Biochemist: The target is a phage protein, with this sequence: MTDDICLHKSNLNSIFKVLSEIVTTGKRYRIKITEWRDLRTIPMNKTWRMWMETTGEWLRARGVVIDIKNGVGEIVLSKPITNEETHEYFVGHWLGRNENGEREETSKMDKARMLYMMEKHEQWCIEKGIPIIIPRNSEYMSLKRKQEE

The starting minibinder is: QIFYNYYLSYKSLEAFLAFLDGNGKIDEESLEKQLKYWYNKVKNGEPLSEEQQAFLDELIEYIEENGITFDDPEIQKFVEEQLKKLEEREKQ

Predicted starting complex, target first:
Amino acid sequence: MTDDICLHKSNLNSIFKVLSEIVTTGKRYRIKITEWRDLRTIPMNKTWRMWMETTGEWLRARGVVIDIKNGVGEIVLSKPITNEETHEYFVGHWLGRNENGEREETSKMDKARMLYMMEKHEQWCIEKGIPIIIPRNSEYMSLKRKQEE
Amino acid sequence: QIFYNYYLSYKSLEAFLAFLDGNGKIDEESLEKQLKYWYNKVKNGEPLSEEQQAFLDELIEYIEENGITFDDPEIQKFVEEQLKKLEEREKQ
Repeated sequence: MTDDICLHKSNLNSIFKVLSEIVTTGKRYRIKITEWRDLRTIPMNKTWRMWMETTGEWLRARGVVIDIKNGVGEIVLSKPITNEETHEYFVGHWLGRNENGEREETSKMDKARMLYMMEKHEQWCIEKGIPIIIPRNSEYMSLKRKQEE
Repeated sequence: QIFYNYYLSYKSLEAFLAFLDGNGKIDEESLEKQLKYWYNKVKNGEPLSEEQQAFLDELIEYIEENGITFDDPEIQKFVEEQLKKLEEREKQ
């Protein structure tokens, strides 16, 4: 699966040479040909949501709680944070909140601002030992490499 | 008719993250709420994980270093028990 060959006009002779060598072994082989599909680049917001899942699990594993308040401001329950609540919190934590305490919508965020937020969170996770994963085929990794050039 | 609206507050989480980042202080209300959560978990027979115990130990050290006490006698006793356990583990 990870060793698939993308058949292309530019490598046809190379593939023919490999197949020619294989048939001299005297063994028989099965060849499957399917339409080639490139792996989709994982958008930054999807990578971010994966990080919120990992970060949320890390917080829950430590027993960290958030509070539910009633309409008069009294705490009525303290509970483990969910992944959506983790997302809500950390967007506001890194980028600030408006006068109503609301965080920015990541779906409407420009790429430079989202990259900044993700870099801050990645650094923090490294410092705390939170095992976020950066997919190699992610937009985040691609943009980070361009910044370093 | 009175409608009860419920909403989330991240005040306790923010305090704990500031503590973890080395900014040094946790307000007593946030501390007591976290302690009550763990106390009730243990009281109901749910053991703390190693990670939960480690975080609790950090808070217990903070409480002891800063001379913080709690009015709820069950929470104060829980803190004292946890401090004793922590000191016993550190001697080994």

Structural biologist: All the structures and binding outcomes here are computational estimates, and none has been measured.

Biochemist: Binder D21 forms a salt bridge with target K128, and binder E29 grazes target I75. Estimate whether D21->T/E29->R improves, impairs or maintains binding.

Structural biologist: It likely impairs it, and the mutant has no reliable pose. Threonine lacks the charge to pair with the lysine, which may matter, though the charge reversal at 29 could also contribute.

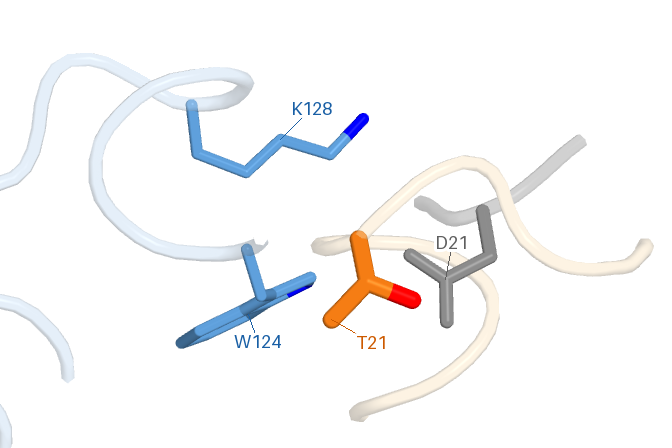
D21->T beside target W124 and K128, with the old side chain gray, the new one orange and target residues blue. The close-ups each come from a single predicted structure, whose polar contacts are dashed; a bond that most other predictions lack is treated as absent in the text.

Biochemist: Binder Y37 rests against target V65 and P80. If we make Y37->K, do we lose affinity?

Structural biologist: Yes, predicted affinity falls sharply, and the binder's placement becomes uncertain. A flexible, charged lysine is probably a poor replacement for a broad ring on that nonpolar surface.

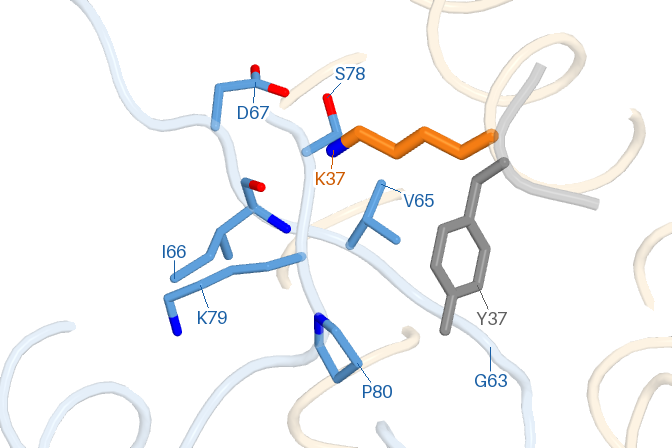
Y37->K laid onto the earlier pose, near target V65 and P80.

Biochemist: Binder L17 sits against target Y89, F90 and W124. Does L17->D reduce binding?

Structural biologist: Yes, the predicted reduction is large, with no convincing complex. Burying a carboxylate among aromatic rings would strip away its water without supplying a countercharge.

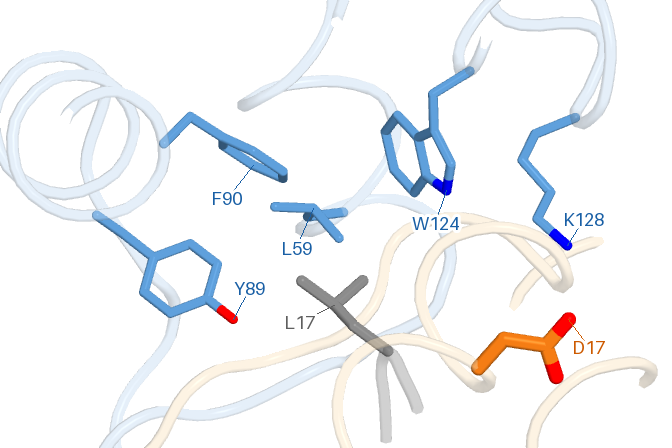
L17->D laid onto the earlier pose, among target Y89, F90 and W124.

Biochemist: Binder L20 touches target W58, and its backbone hydrogen-bonds to target K128. Would you expect L17->F/L20->F to destabilise the complex?

Structural biologist: No, stability likely stays about the same, so we keep the starting design. F17 retains the aromatic neighbours and adds target L59, which binder L13 loses. F20 keeps the backbone bond but leaves target W58. The larger rings seem merely to trade contacts.

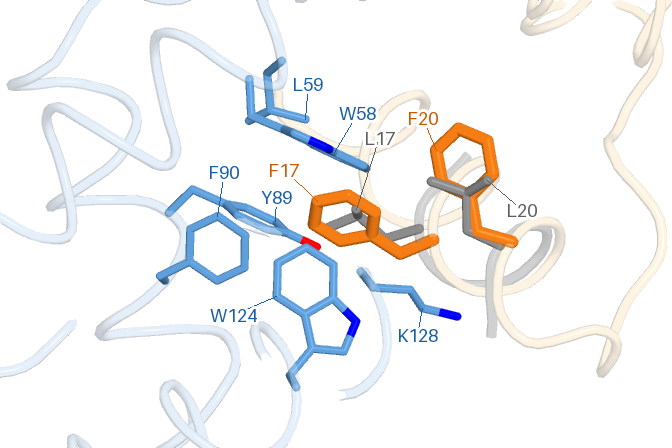
L17->F/L20->F with target W58, L59, Y89, F90, W124 and K128.

Biochemist: Binder Y7 lies against target K69 and bonds to it backbone to backbone, while binder F55 contacts target R62. Tell me what Y7->H/E29->P/F55->R does to affinity.

Structural biologist: It lowers predicted affinity and leaves the pose unresolved. R55 could repel target R62, and proline could disturb the binder's second helix, but their effects can't be separated from that of H7.

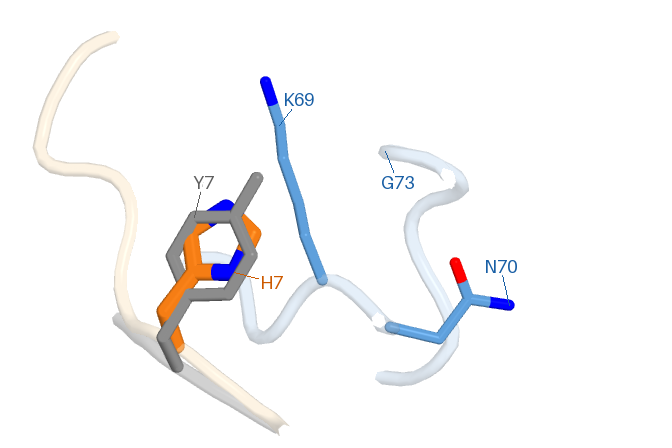
Y7->H near target K69, N70 and G73.

Biochemist: Binder E14 leans on target Y89, and binder E51 just reaches target A61 and R62. Estimate how E14->Y/E51->A affects binding.

Structural biologist: It likely impairs it, with no dependable pose to inspect. Removing two acids may weaken attraction to the target's basic residues, including R62.

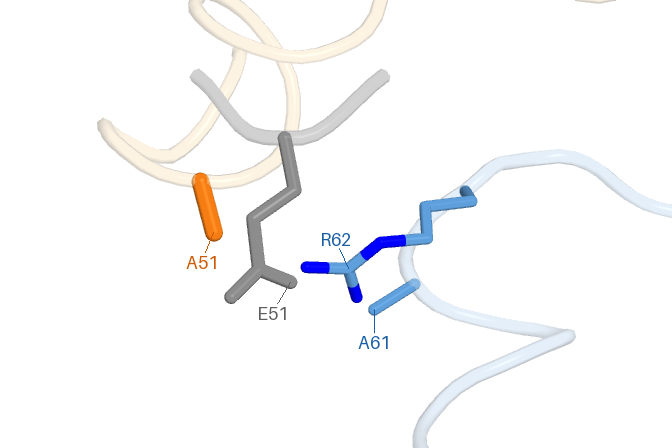
E51->A beside target A61 and R62.

Biochemist: Binder L8 contacts target I68 and E85, and binder S12 hydrogen-bonds to target D67. If we make L8->H/S12->V, do we lose affinity?

Structural biologist: No, we are predicted to gain it, and this becomes the best design so far. H8 keeps both contacts and adds a hydrogen bond to target E85, while V12 only brushes target V65 and D67. Binder Y10 gains a hydrogen bond to target E88, and binder F16 meets target V64. Histidine plausibly suits this partly acidic spot, though either substitution could be responsible.

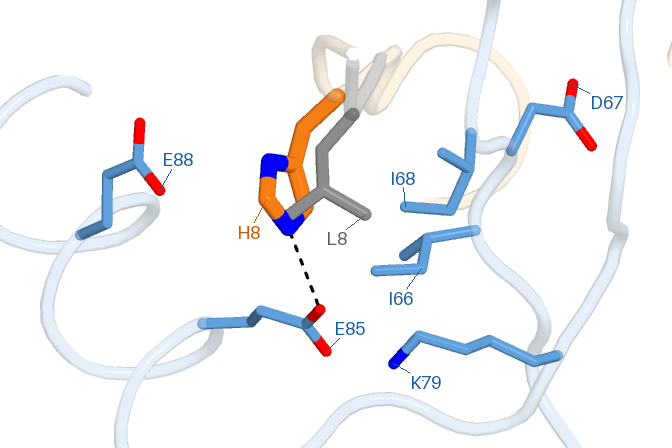
L8->H near target I68, E85 and E88.

Biochemist: Binder S9 makes a backbone bond with target D67 and touches target K69. Binder Q34 hydrogen-bonds to the backbone of target G63 and V65. Does S9->P/Q34->M reduce binding?

Structural biologist: No, predicted binding holds, and we carry neither forward. P9 keeps the backbone bond and contacts target I66, while M34 only skims target R62 and G63. The pose shifts: binder F16 and W38 reach target R62, but binder N5 and Y6 lose contacts. Gains and losses may cancel.

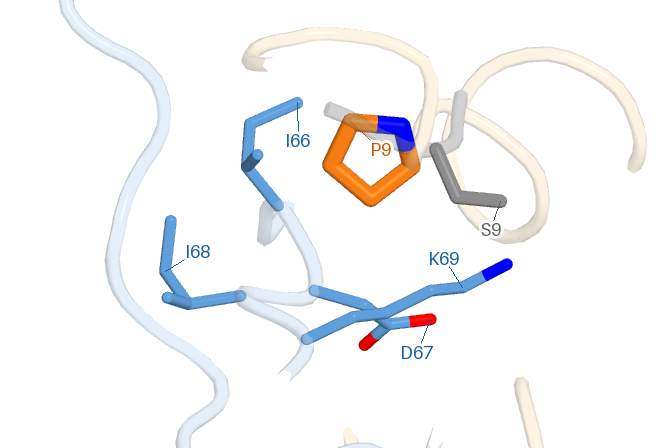
S9->P alongside target I66, D67, I68 and K69.

Biochemist: Binder Q52 lies against target R62 and G63. Would you expect Q52->E to destabilise the complex?

Structural biologist: No, the complex is likely stabilised, making this the best design so far. The contacts are unchanged and don't explain the gain. A negative charge near target R60 and R62 may help, though E52 shows no salt bridge.

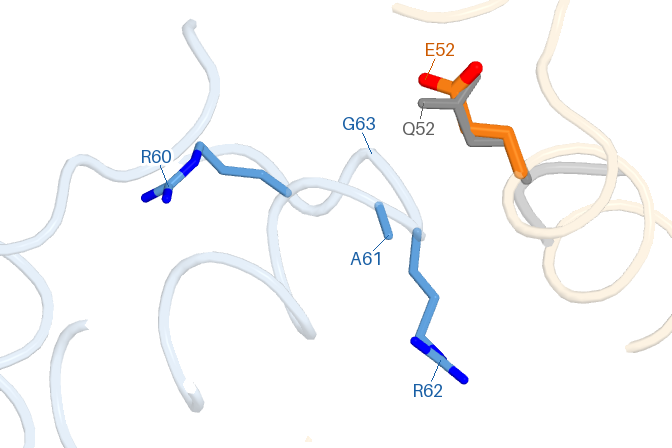
Q52->E near target R60, A61, R62 and G63.

Biochemist: Binder S9 still meets target D67 and K69. Tell me what S9->A does to affinity.

Structural biologist: It lowers predicted affinity. Alanine keeps the same backbone bond and packing, so the contacts offer no explanation. Serine's hydroxyl may simply suit these charged surroundings.

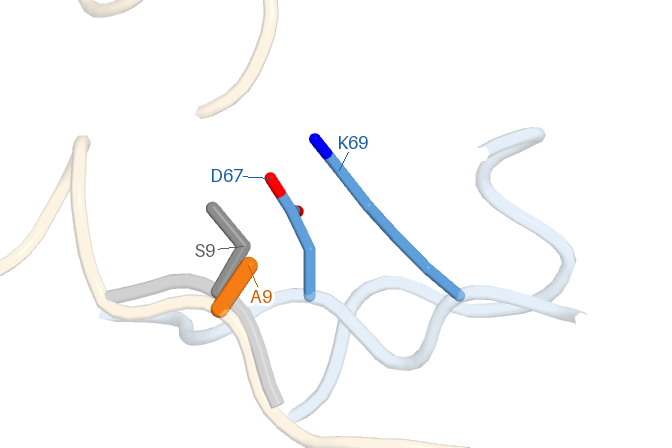
S9->A beside target D67 and K69.

Biochemist: Binder Q1 has no lasting target contact, Y7 lies along target K69, and Q34 bonds to target G63 and V65. Estimate the effect of Q1->N/Y7->N/Q34->M on binding.

Structural biologist: It likely improves it, so all three join the best design so far. N1 stays free, N7 keeps only the backbone bond, and M34 rests on target G63. Binder H8, Y10 and F16 gain packing with target I66, E85 and R62 respectively, while binder S9, K33 and Y37 each lose a contact. The interface may settle better overall, but no single substitution can be credited.

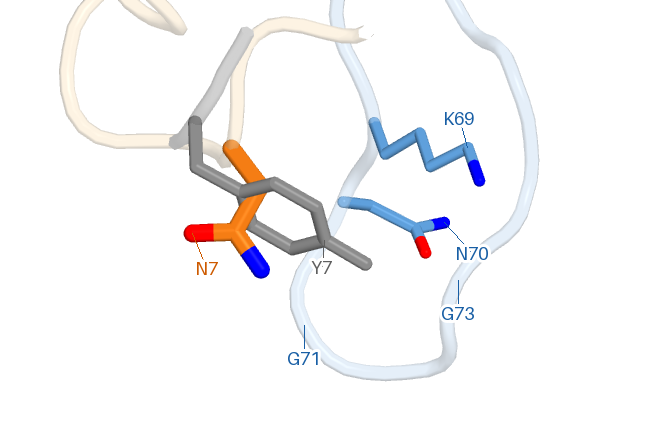
Y7->N near target K69, N70 and G71.

Biochemist: Binder E14 touches target Y89, and binder E52 now sits against target A61. If we make E14->F/E52->Y, do we lose affinity?

Structural biologist: Yes, predicted affinity drops steeply, and no trustworthy pose emerges. Two acids become bulky rings, so crowding or lost charge could be the cause.

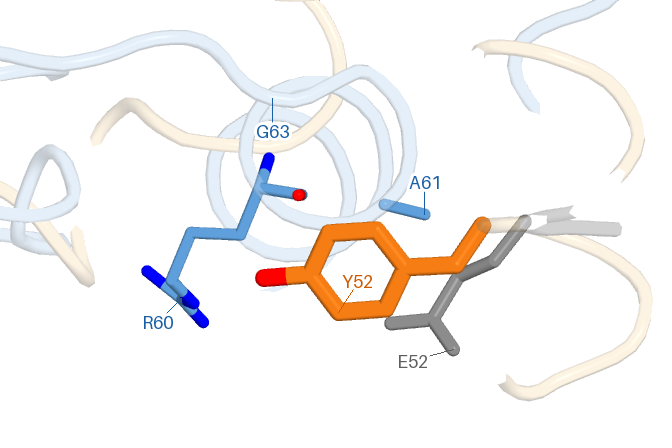
E52->Y laid onto the earlier pose, near target R60, A61 and G63.

Biochemist: Binder L13 nestles against target L59, V64 and Y89, and binder M34 against target G63. Does L13->N/M34->Q reduce binding?

Structural biologist: Yes, the predicted loss is large, and the binder can't be placed reliably. Earlier designs accommodate Q34, so I suspect N13, a polar amide in a hydrophobic hollow, though it isn't tested alone.

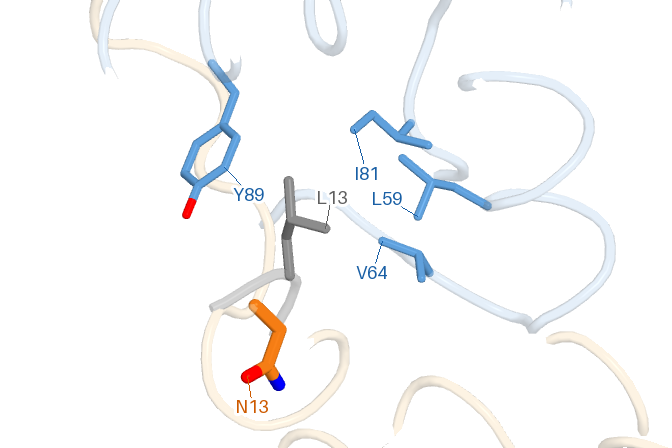
L13->N laid onto the earlier pose, among target L59, V64, I81 and Y89.

Biochemist: Binder Y6 now grazes target K69, N70 and G71, S9 bonds to target D67, and V12 touches target V65. Would you expect Y6->F/S9->L/V12->N to destabilise the complex?

Structural biologist: Yes, it is likely destabilised. Yet F6 contacts target I68 and N70, L9 adds packing against target D67 and K69, and N12 hydrogen-bonds to the backbone of target V65. These gains don't explain the decline, though losing serine at 9 echoes the alanine mutant.

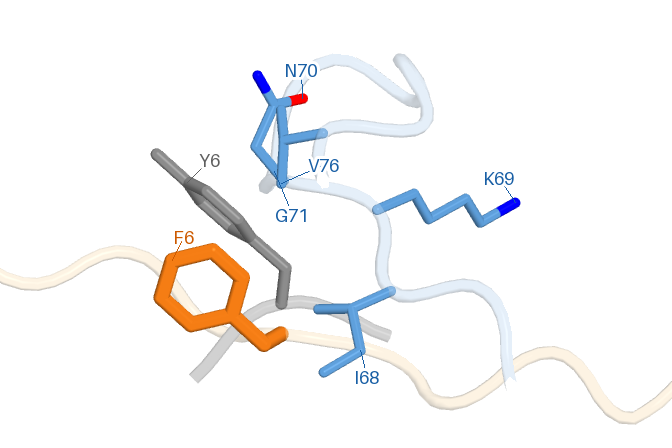
Y6->F near target I68, K69, N70 and V76.

Biochemist: With binder Y6 at the interface's edge and E14 against target Y89, tell me what Y6->F/E14->Y does to affinity.

Structural biologist: It lowers predicted affinity. F6 has no persistent contact and Y14 hardly reaches target Y89, although binder Y10 gains a hydrogen bond to the backbone of target E85. Every mutant with a ring at 14 fares worse, hinting that glutamate fits better, but each carries another substitution.

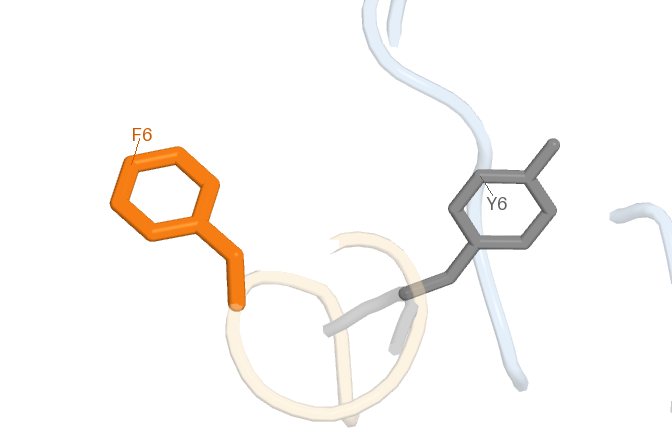
Y6->F with the old binder laid onto the new pose and no target residue close enough to draw.

Biochemist: Binder L17 contacts target Y89, F90 and W124, and binder W38 covers target R62 and G63. Estimate what L17->Y/W38->E does to binding.

Structural biologist: It likely impairs it. Y17 hydrogen-bonds to target H93 but leaves Y89, and E38 makes only glancing contact with target A61, R62 and G63. Lost packing at either site may outweigh the new bond.

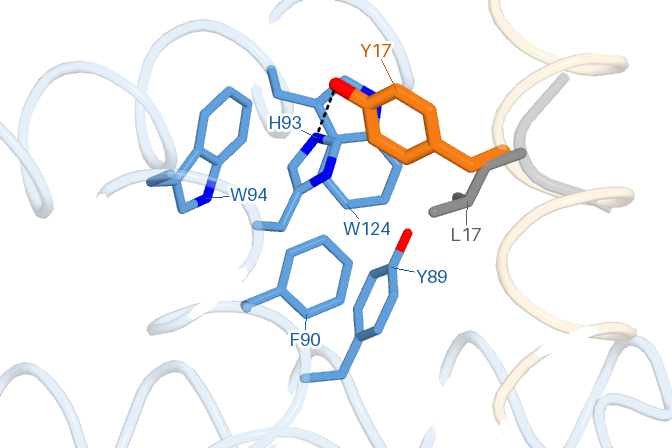
L17->Y among target Y89, F90, H93 and W124.

Biochemist: Binder W38 lies over target R62 and G63, while binder E64 has no regular target contact. If we make W38->F/E64->K, do we lose affinity?

Structural biologist: No, predicted affinity rises, and we keep both. F38 holds the same contacts and K64 stays clear of the target, while binder Y37 loses target P80 and binder E51 loses target A61. The smaller ring may fit more easily, but the contacts don't explain the gain, and K64 could contribute.

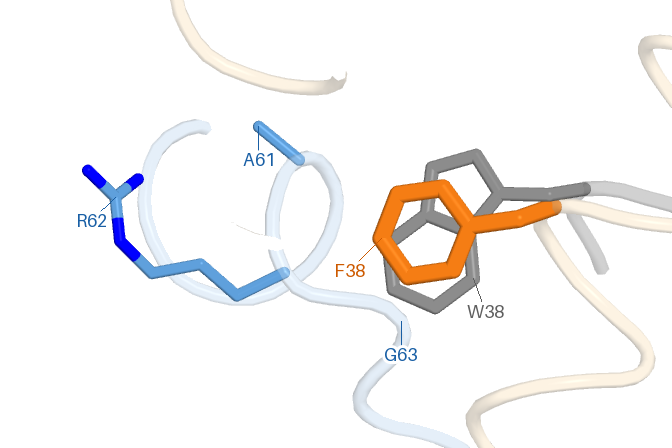
W38->F beside target A61, R62 and G63.

Biochemist: Which design is best overall?

Structural biologist: That last mutant, which carries Q1->N/Y7->N/L8->H/S12->V/Q34->M/W38->F/Q52->E/E64->K. It has a confidently modelled interface and is predicted to bind far better than the start.

Its sequence is: NIFYNYNHSYKVLEAFLAFLDGNGKIDEESLEKMLKYFYNKVKNGEPLSEEEQAFLDELIEYIKENGITFDDPEIQKFVEEQLKKLEEREKQ

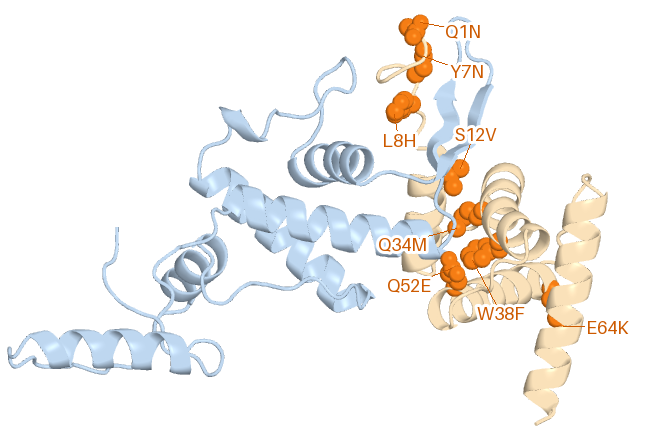
The final complex, with the target pale blue, the binder pale orange and side chains that differ from the start as orange spheres.

Biochemist: What does this target want from a binder?

Structural biologist: The predictions favor a hydrophobic face on the first helix, with binder L13, F16, L17 and L20 covering target W58, L59, V64, Y89 and W124. Before it, binder positions 7 and 9 pair with the backbone of target K69 and D67, with serine preferred to alanine at 9. Binder H8 hydrogen-bonds to target E85, and binder Y10 lies against target I66 and Y89.

Around target R62 and G63, they favor rings at binder 37, 38 and 55, and glutamate at 52. Salt bridges complete the modelled interface: binder D21 with target K128, binder K33 with target D67, and binder E51 with target R62.

The clearest things to avoid are aspartate at binder 17 and lysine at 37. Combined substitutions also caution against a polar residue at 13, rings at 14 or 52, and removing the acids at 21 or 51. Extra contacts alone do not ensure better predicted binding.